# Fitting a helix to an ABM domain

This site poses a mixed chemical problem: greasy side chains lie among charged ones, beside a loop rich in glycine and proline that offers mostly backbone. A binder must cover the nonpolar patches while accommodating the polar groups around them.

The target is an ABM domain-containing protein from Ceratobasidium sp. AG-Ba, possibly one domain of it: MDTNLENLKGKIILHGHITAKEGQAERLQGLAKDIHDYALAGNEPGCLAHKLCRNGNDFLVFEEFASVEAVKAHRESPPFQAFLSEIEGGALSTGPPQMAFYEEV

The starting design is a 77-residue minibinder: SGFHMPEEEIAEILRRFREAVERDPGATYEDVREEVEDRVMAYVRGDLDKIFARNLVIELLFAFLRIAEEVRRELAQ

In silico complex, binder last:
Amino acid sequence: MDTNLENLKGKIILHGHITAKEGQAERLQGLAKDIHDYALAGNEPGCLAHKLCRNGNDFLVFEEFASVEAVKAHRESPPFQAFLSEIEGGALSTGPPQMAFYEEV
Amino acid sequence: SGFHMPEEEIAEILRRFREAVERDPGATYEDVREEVEDRVMAYVRGDLDKIFARNLVIELLFAFLRIAEEVRRELAQ
């Protein structure tokens, strides 16, 4: 898997998608909400926007970061690490999270 | 450029998953986790790579789960 994150300058746009296993959507939402709330509570000044969205078992997140360093800080946050650990257990989601990075034009 | 793991290395990991389940149908991802993590982390060159390396480990976890289900089904026939 290759990515171009290092090549992006200035603000970074990210969207992510993950699908909860049947019966797991409320649990996934809670873990994702912890990430959202932590980022927007002043813990991540480089997180400029964070929209967590749900349709049934499908979750979308749309995020804006001031820099690559802000993306790192977001991914290193305690609630984000807890979320990934739950995903790695194999019981929360139907597959790995999908993500993509963009420059704003 | 960014984080990259060669396709041939990924193919080898997937082959080893199949062999592991063929030898032991009760094998779980925990039986292969350390090897997968070690192989993926060998391609990490800096902190930013860790983001993508962890995503790849998760992808391989789900690949193991699919392969294990497939092999177990084949063995049950």

All structures and binding effects here are computed, not measured. Replacements are made in the binder, mostly facing the target from its third helix, and each design is compared with the baseline, the best so far.

## 1. Positions 47, 54 and 62

Do D to E at position 47, R to E at 54 and F to Q at 62 strengthen binding?

Prediction: No, binding gets weaker. The binder gives up salt bridges to target K72 and E88, though E54 finds one with R75. Q62 hydrogen-bonds to the target's I87 backbone but covers much less of the adjoining loop than the phenyl ring does.

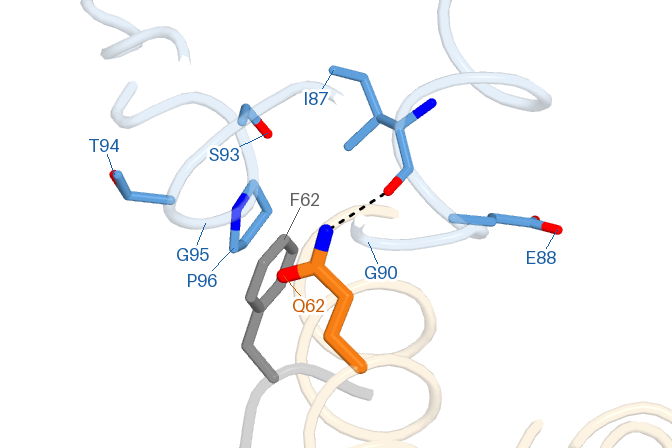
F to Q at position 62 near target I87 and S93 to P96, with the old side chain gray, the new one orange and target residues blue. Each close-up shows one of several predicted models, with close polar atoms joined by dashes; the text follows the consensus of the predictions, so the two can differ.

## 2. Positions 5, 55 and 65

Do M to I at position 5, N to Q at 55 and L to K at 65 do anything to binding?

Prediction: Not really, they are neutral together. Q55 trades a hydrogen bond with target R75 for one with the P97 backbone. K65 bonds to the target's G90 backbone but approaches the positive K21, perhaps offsetting that benefit. Position 5 stays out of contact.

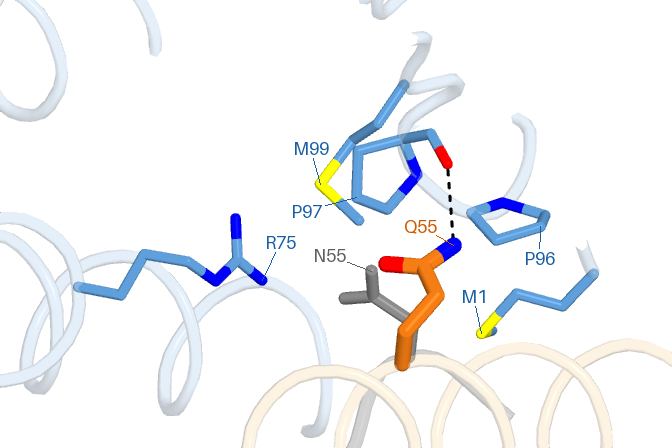
N to Q at position 55, with target R75, P97 and M99.

## 3. Positions 4, 33 and 52

Gain, loss or no change from H to R at position 4, R to P at 33 and F to H at 52?

Prediction: A large loss, with no reliable bound arrangement. In the baseline, F52 lies against target T3, L5 and F101, a largely nonpolar patch that may suit histidine poorly. Proline cannot make R33's bond to the target's E88 backbone and could distort the second helix.

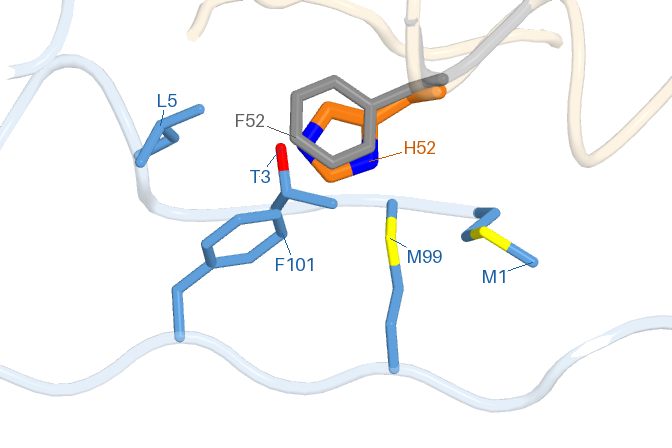
F to H at position 52, overlaid on the baseline's pose near target T3, L5 and F101.

## 4. Positions 3, 48 and 62

Do F to I at position 3, L to A at 48 and F to Y at 62 tighten the binder's hold?

Prediction: No, it loosens. L48 nestles among target L5, E6, V68 and K72, which alanine is too short to fill. Y62 keeps most of its loop packing and adds hydrogen bonds to target I87 and S93, yet the combination still falls behind.

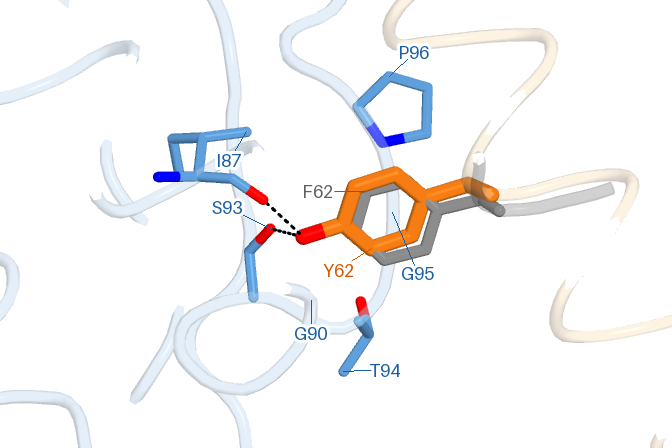
F to Y at position 62, beside target I87 and S93 to P96.

## 5. Positions 2, 48 and 58

Is binding affected by G to R at position 2, L to H at 48 and I to K at 58?

Prediction: Yes, it weakens greatly, and the binder's placement becomes uncertain. Two nonpolar interface residues turn polar at once. Lysine might pair with target E88, but could be a poor substitute for I58 against the ring of target P96.

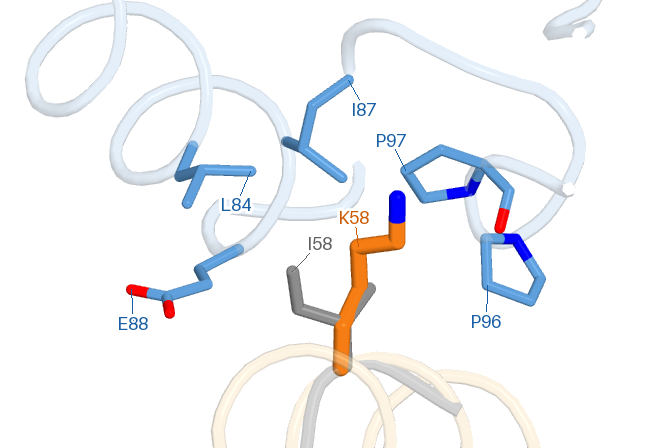
I to K at position 58, overlaid on the baseline's pose near target E88 and P96.

## 6. Positions 3, 47 and 62

Gain, loss or no change from F to M at position 3, D to S at 47 and F to K at 62?

Prediction: A large loss, leaving no dependable pose. Serine cannot form D47's salt bridge with target K72, and lysine puts a flexible, charged chain where a flat ring covers the target's loop. Either could contribute.

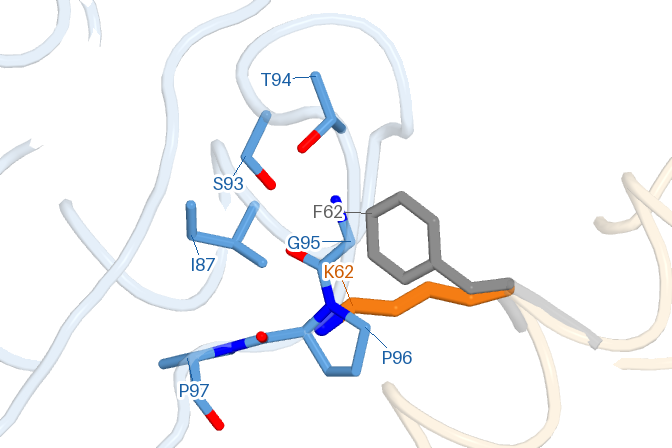
F to K at position 62, overlaid on the baseline's pose near target I87 and S93 to P97.

## 7. Positions 54, 62 and 65

Do R to M at position 54, F to M at 62 and L to G at 65 strengthen binding?

Prediction: No, it gets weaker. M54 still touches target L84 but loses the polar links to Q81 and E88. M62 reaches target I87, E88, G95 and P96 while leaving S93 and T94. Glycine at 65 may also destabilize the helix.

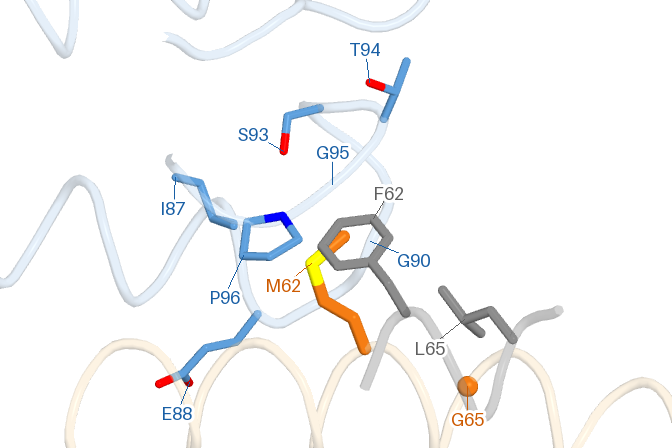
F to M at position 62 and L to G at 65, with target I87, G90 and P96.

## 8. Positions 4, 54 and 59

Do H to R at position 4, R to H at 54 and E to M at 59 change binding at all?

Prediction: Yes, they weaken it sharply, and no trustworthy pose emerges. In the baseline, R54 pairs with target E88, E59 rests on target P96 and H4 has no stable contact. These contacts do not single out a cause.

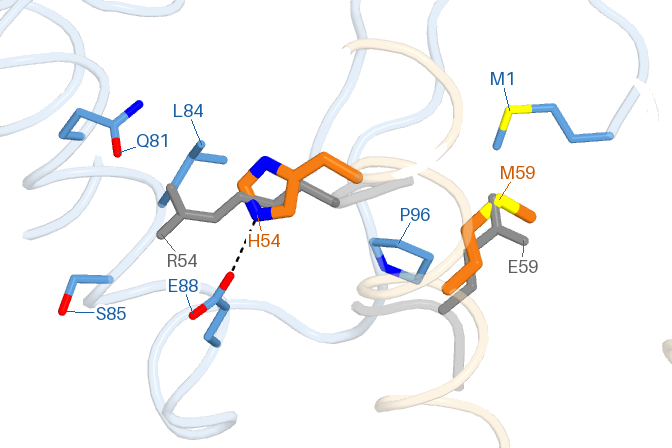
R to H at position 54 and E to M at 59, with target Q81, L84, E88 and P96.

## 9. Positions 3, 5 and 59

Gain, loss or no change from F to R at position 3, M to W at 5 and E to V at 59?

Prediction: A large loss, with the binding mode unresolved. F3 only grazes the target's N-terminus and M5 makes no lasting contact, so old contacts explain little. Valine at 59 is shorter than glutamate and less comfortable in a helix, which may matter beside target P96.

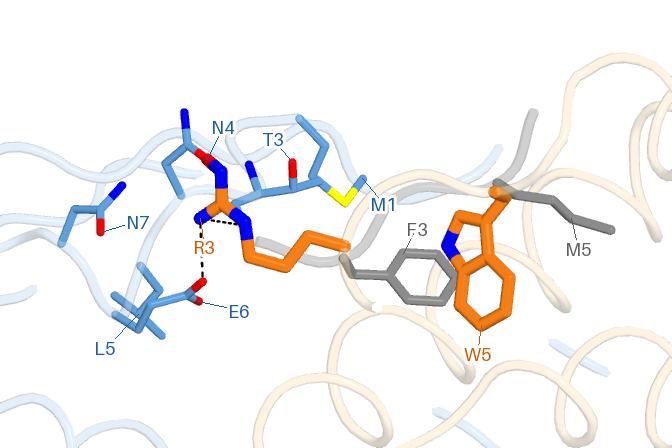
F to R at position 3 and M to W at 5, near target M1 and T3 to N7.

## 10. Positions 3, 52 and 62

Do F to M at position 3, F to Y at 52 and F to I at 62 improve the binder's grip?

Prediction: No, the grip weakens, and the binder sits differently. Y52 has no lasting target contact, while I62 leaves the loop for target V71, K72 and R75. The two phenyl rings may together help position the helix.

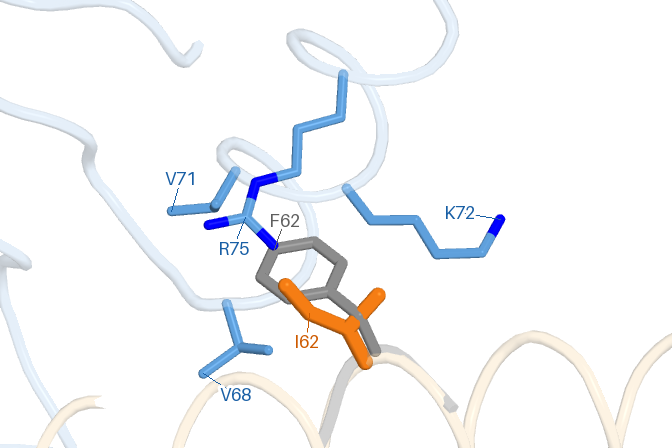
F to I at position 62 near target V71, K72 and R75, with the earlier binder overlaid on this design's pose.

## 11. Positions 4, 48 and 65

Do H to L at position 4, L to M at 48 and L to F at 65 do anything to binding?

Prediction: Yes, they weaken it greatly, and the pose is uncertain. Methionine keeps position 48 greasy beside target L5 and V68, and L65 only brushes target G90, so the contacts leave this unexplained. Every design replacing H4 fares badly, though always with other changes.

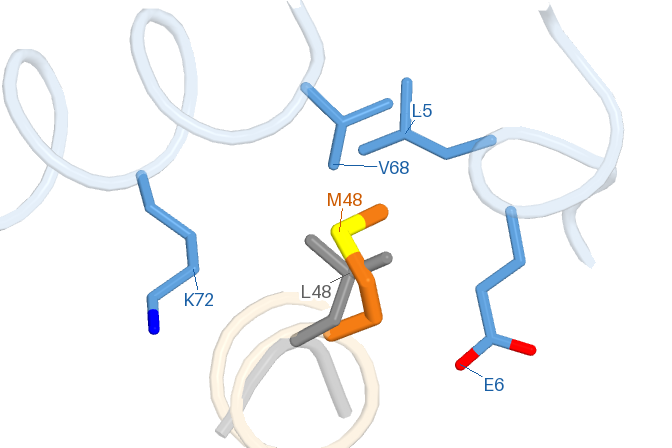
L to M at position 48, overlaid on the baseline's pose near target L5, E6, V68 and K72.

## 12. Positions 2, 55 and 65

Gain, loss or no change from G to S at position 2, N to Q at 55 and L to R at 65?

Prediction: Gain, and all three enter the baseline. Q55 again reaches the target's P97 backbone while touching M99. R65 hydrogen-bonds to the target's E88 backbone, as R33 loses its bond there. Design 2 also has Q55 without improving, so R65 or the lightly touching S2 may make the difference.

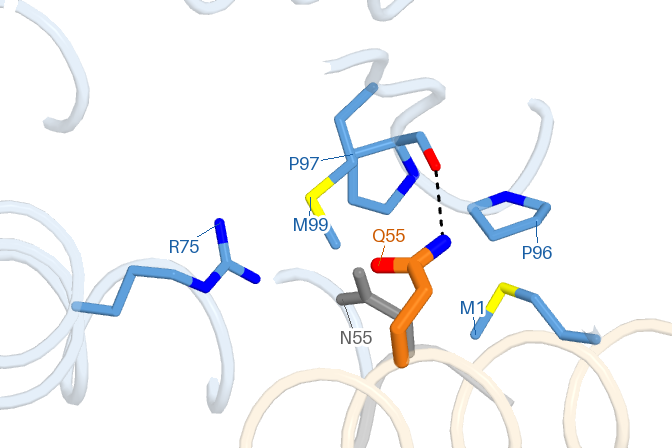
N to Q at position 55, among target M1, R75, P97 and M99.

## 13. Positions 1, 43 and 74

Do S to G at position 1, Y to H at 43 and E to A at 74 strengthen binding?

Prediction: Yes, they strengthen it, and all three carry forward. G1 keeps a backbone hydrogen bond to target E6 and adds one with T3, perhaps through glycine's flexibility. Positions 43 and 74 stay off the interface. Elsewhere, R65 gains a bond to the target's G89 backbone and Y29 meets target E88, although binder E37 also nears that like charge.

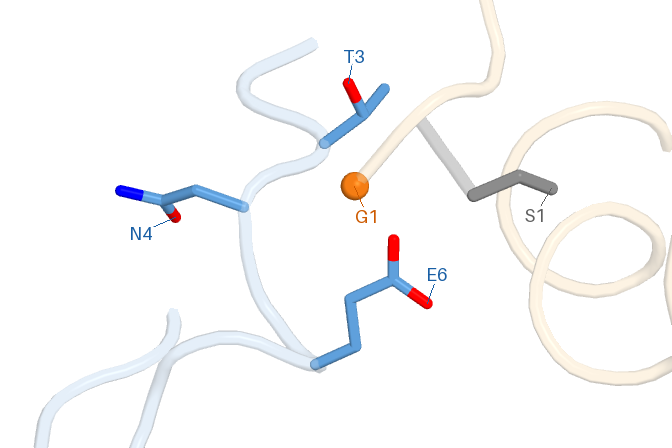
S to G at position 1 near target T3, N4 and E6, with the earlier binder overlaid on this design's pose.

## 14. Positions 17, 30 and 66

Is binding affected by F to M at position 17, E to A at 30 and R to E at 66?

Prediction: Yes, it weakens. None of these positions holds a target contact before or after, so the effect is probably indirect. Y29 slips off target E88, and R65 loses its contacts with target G89 and G90.

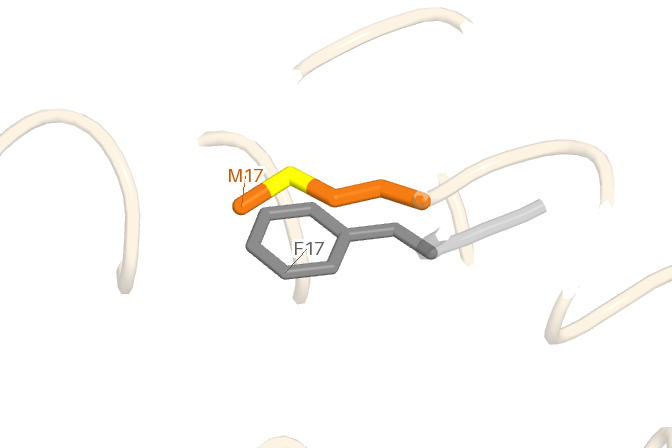
F to M at position 17, with no target residue close enough to draw.

## 15. Positions 29, 46 and 54

Gain, loss or no change from Y to A at position 29, G to D at 46 and R to P at 54?

Prediction: Gain, so these join the baseline. A29 and D46 make no stable contact, P54 only skims target L84, and the salt bridges from binder positions 47 and 54 disappear. Meanwhile L48 trades target V68 for L5, I51 gains E76 and F52 gains R75. Proline usually disrupts helices, so a favorable reseating is only one possible explanation.

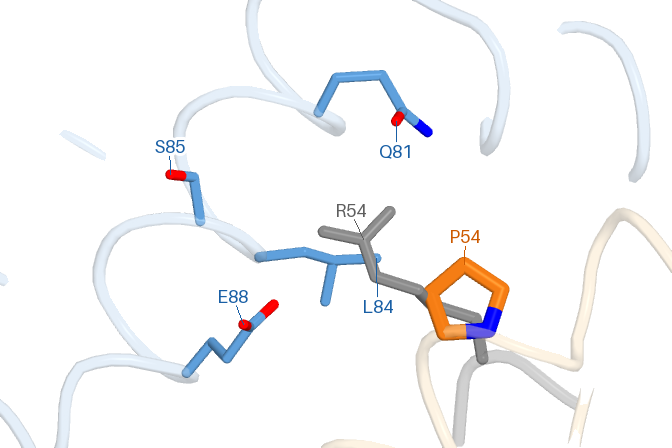
R to P at position 54, near target Q81, L84 and E88.

## 16. Positions 48, 58 and 61

Do L to Y at position 48, I to V at 58 and L to A at 61 strengthen binding?

Prediction: No, binding stays roughly where it is, and the baseline stands. Y48 contacts target V68 instead of L5 and K72. V58 loses target I87 but keeps L84, E88 and P96, while A61 hardly reaches E88. This combination seems tolerable because much of the nonpolar coverage survives.

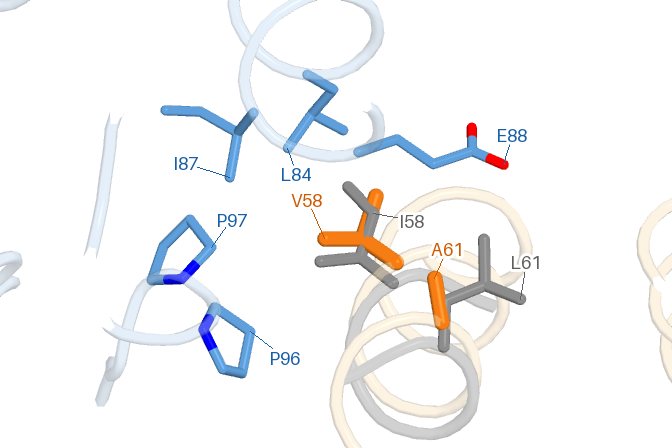
I to V at position 58 and L to A at 61, with target L84, I87, E88 and P96.

## What this target asks of a binder

The best is design 15, which carries the replacements from designs 12 and 13. It has a confidently modelled interface and is predicted to bind far better than the start.

Its sequence is: GSFHMPEEEIAEILRRFREAVERDPGATAEDVREEVEDRVMAHVRDDLDKIFAPQLVIELLFAFRRIAEEVRRALAQ

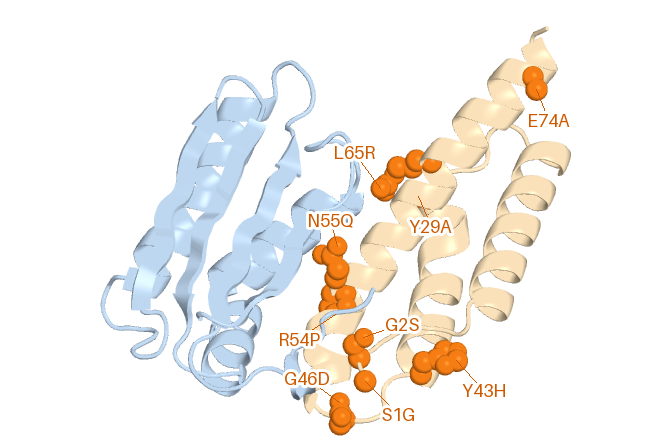
The final complex, with the target pale blue, the binder pale orange and side chains differing from the start as orange spheres.

The predictions favor a nonpolar stripe along the binder's third helix. F52 covers target L5, M99 and F101, while F62 covers I87 and the loop through P96. Every design replacing either ring fares worse, though no replacement is tested alone. Binder L48, I51 and I58 fill in between and around them, and the Y48 and V58 combination suggests some latitude in shape.

Around that stripe, the predictions favor long polar side chains that reach target backbone: Q55 to P97, and R65 to E88 and G89. Binder R33 pairs with target E88, while the original salt bridges from positions 47 and 54 appear dispensable.

The results argue against shrinking position 48 to alanine or placing charge at 58 or 62. They also suggest caution with binder F3, H4 and E59, whose replacements appear only in designs predicted to bind more weakly.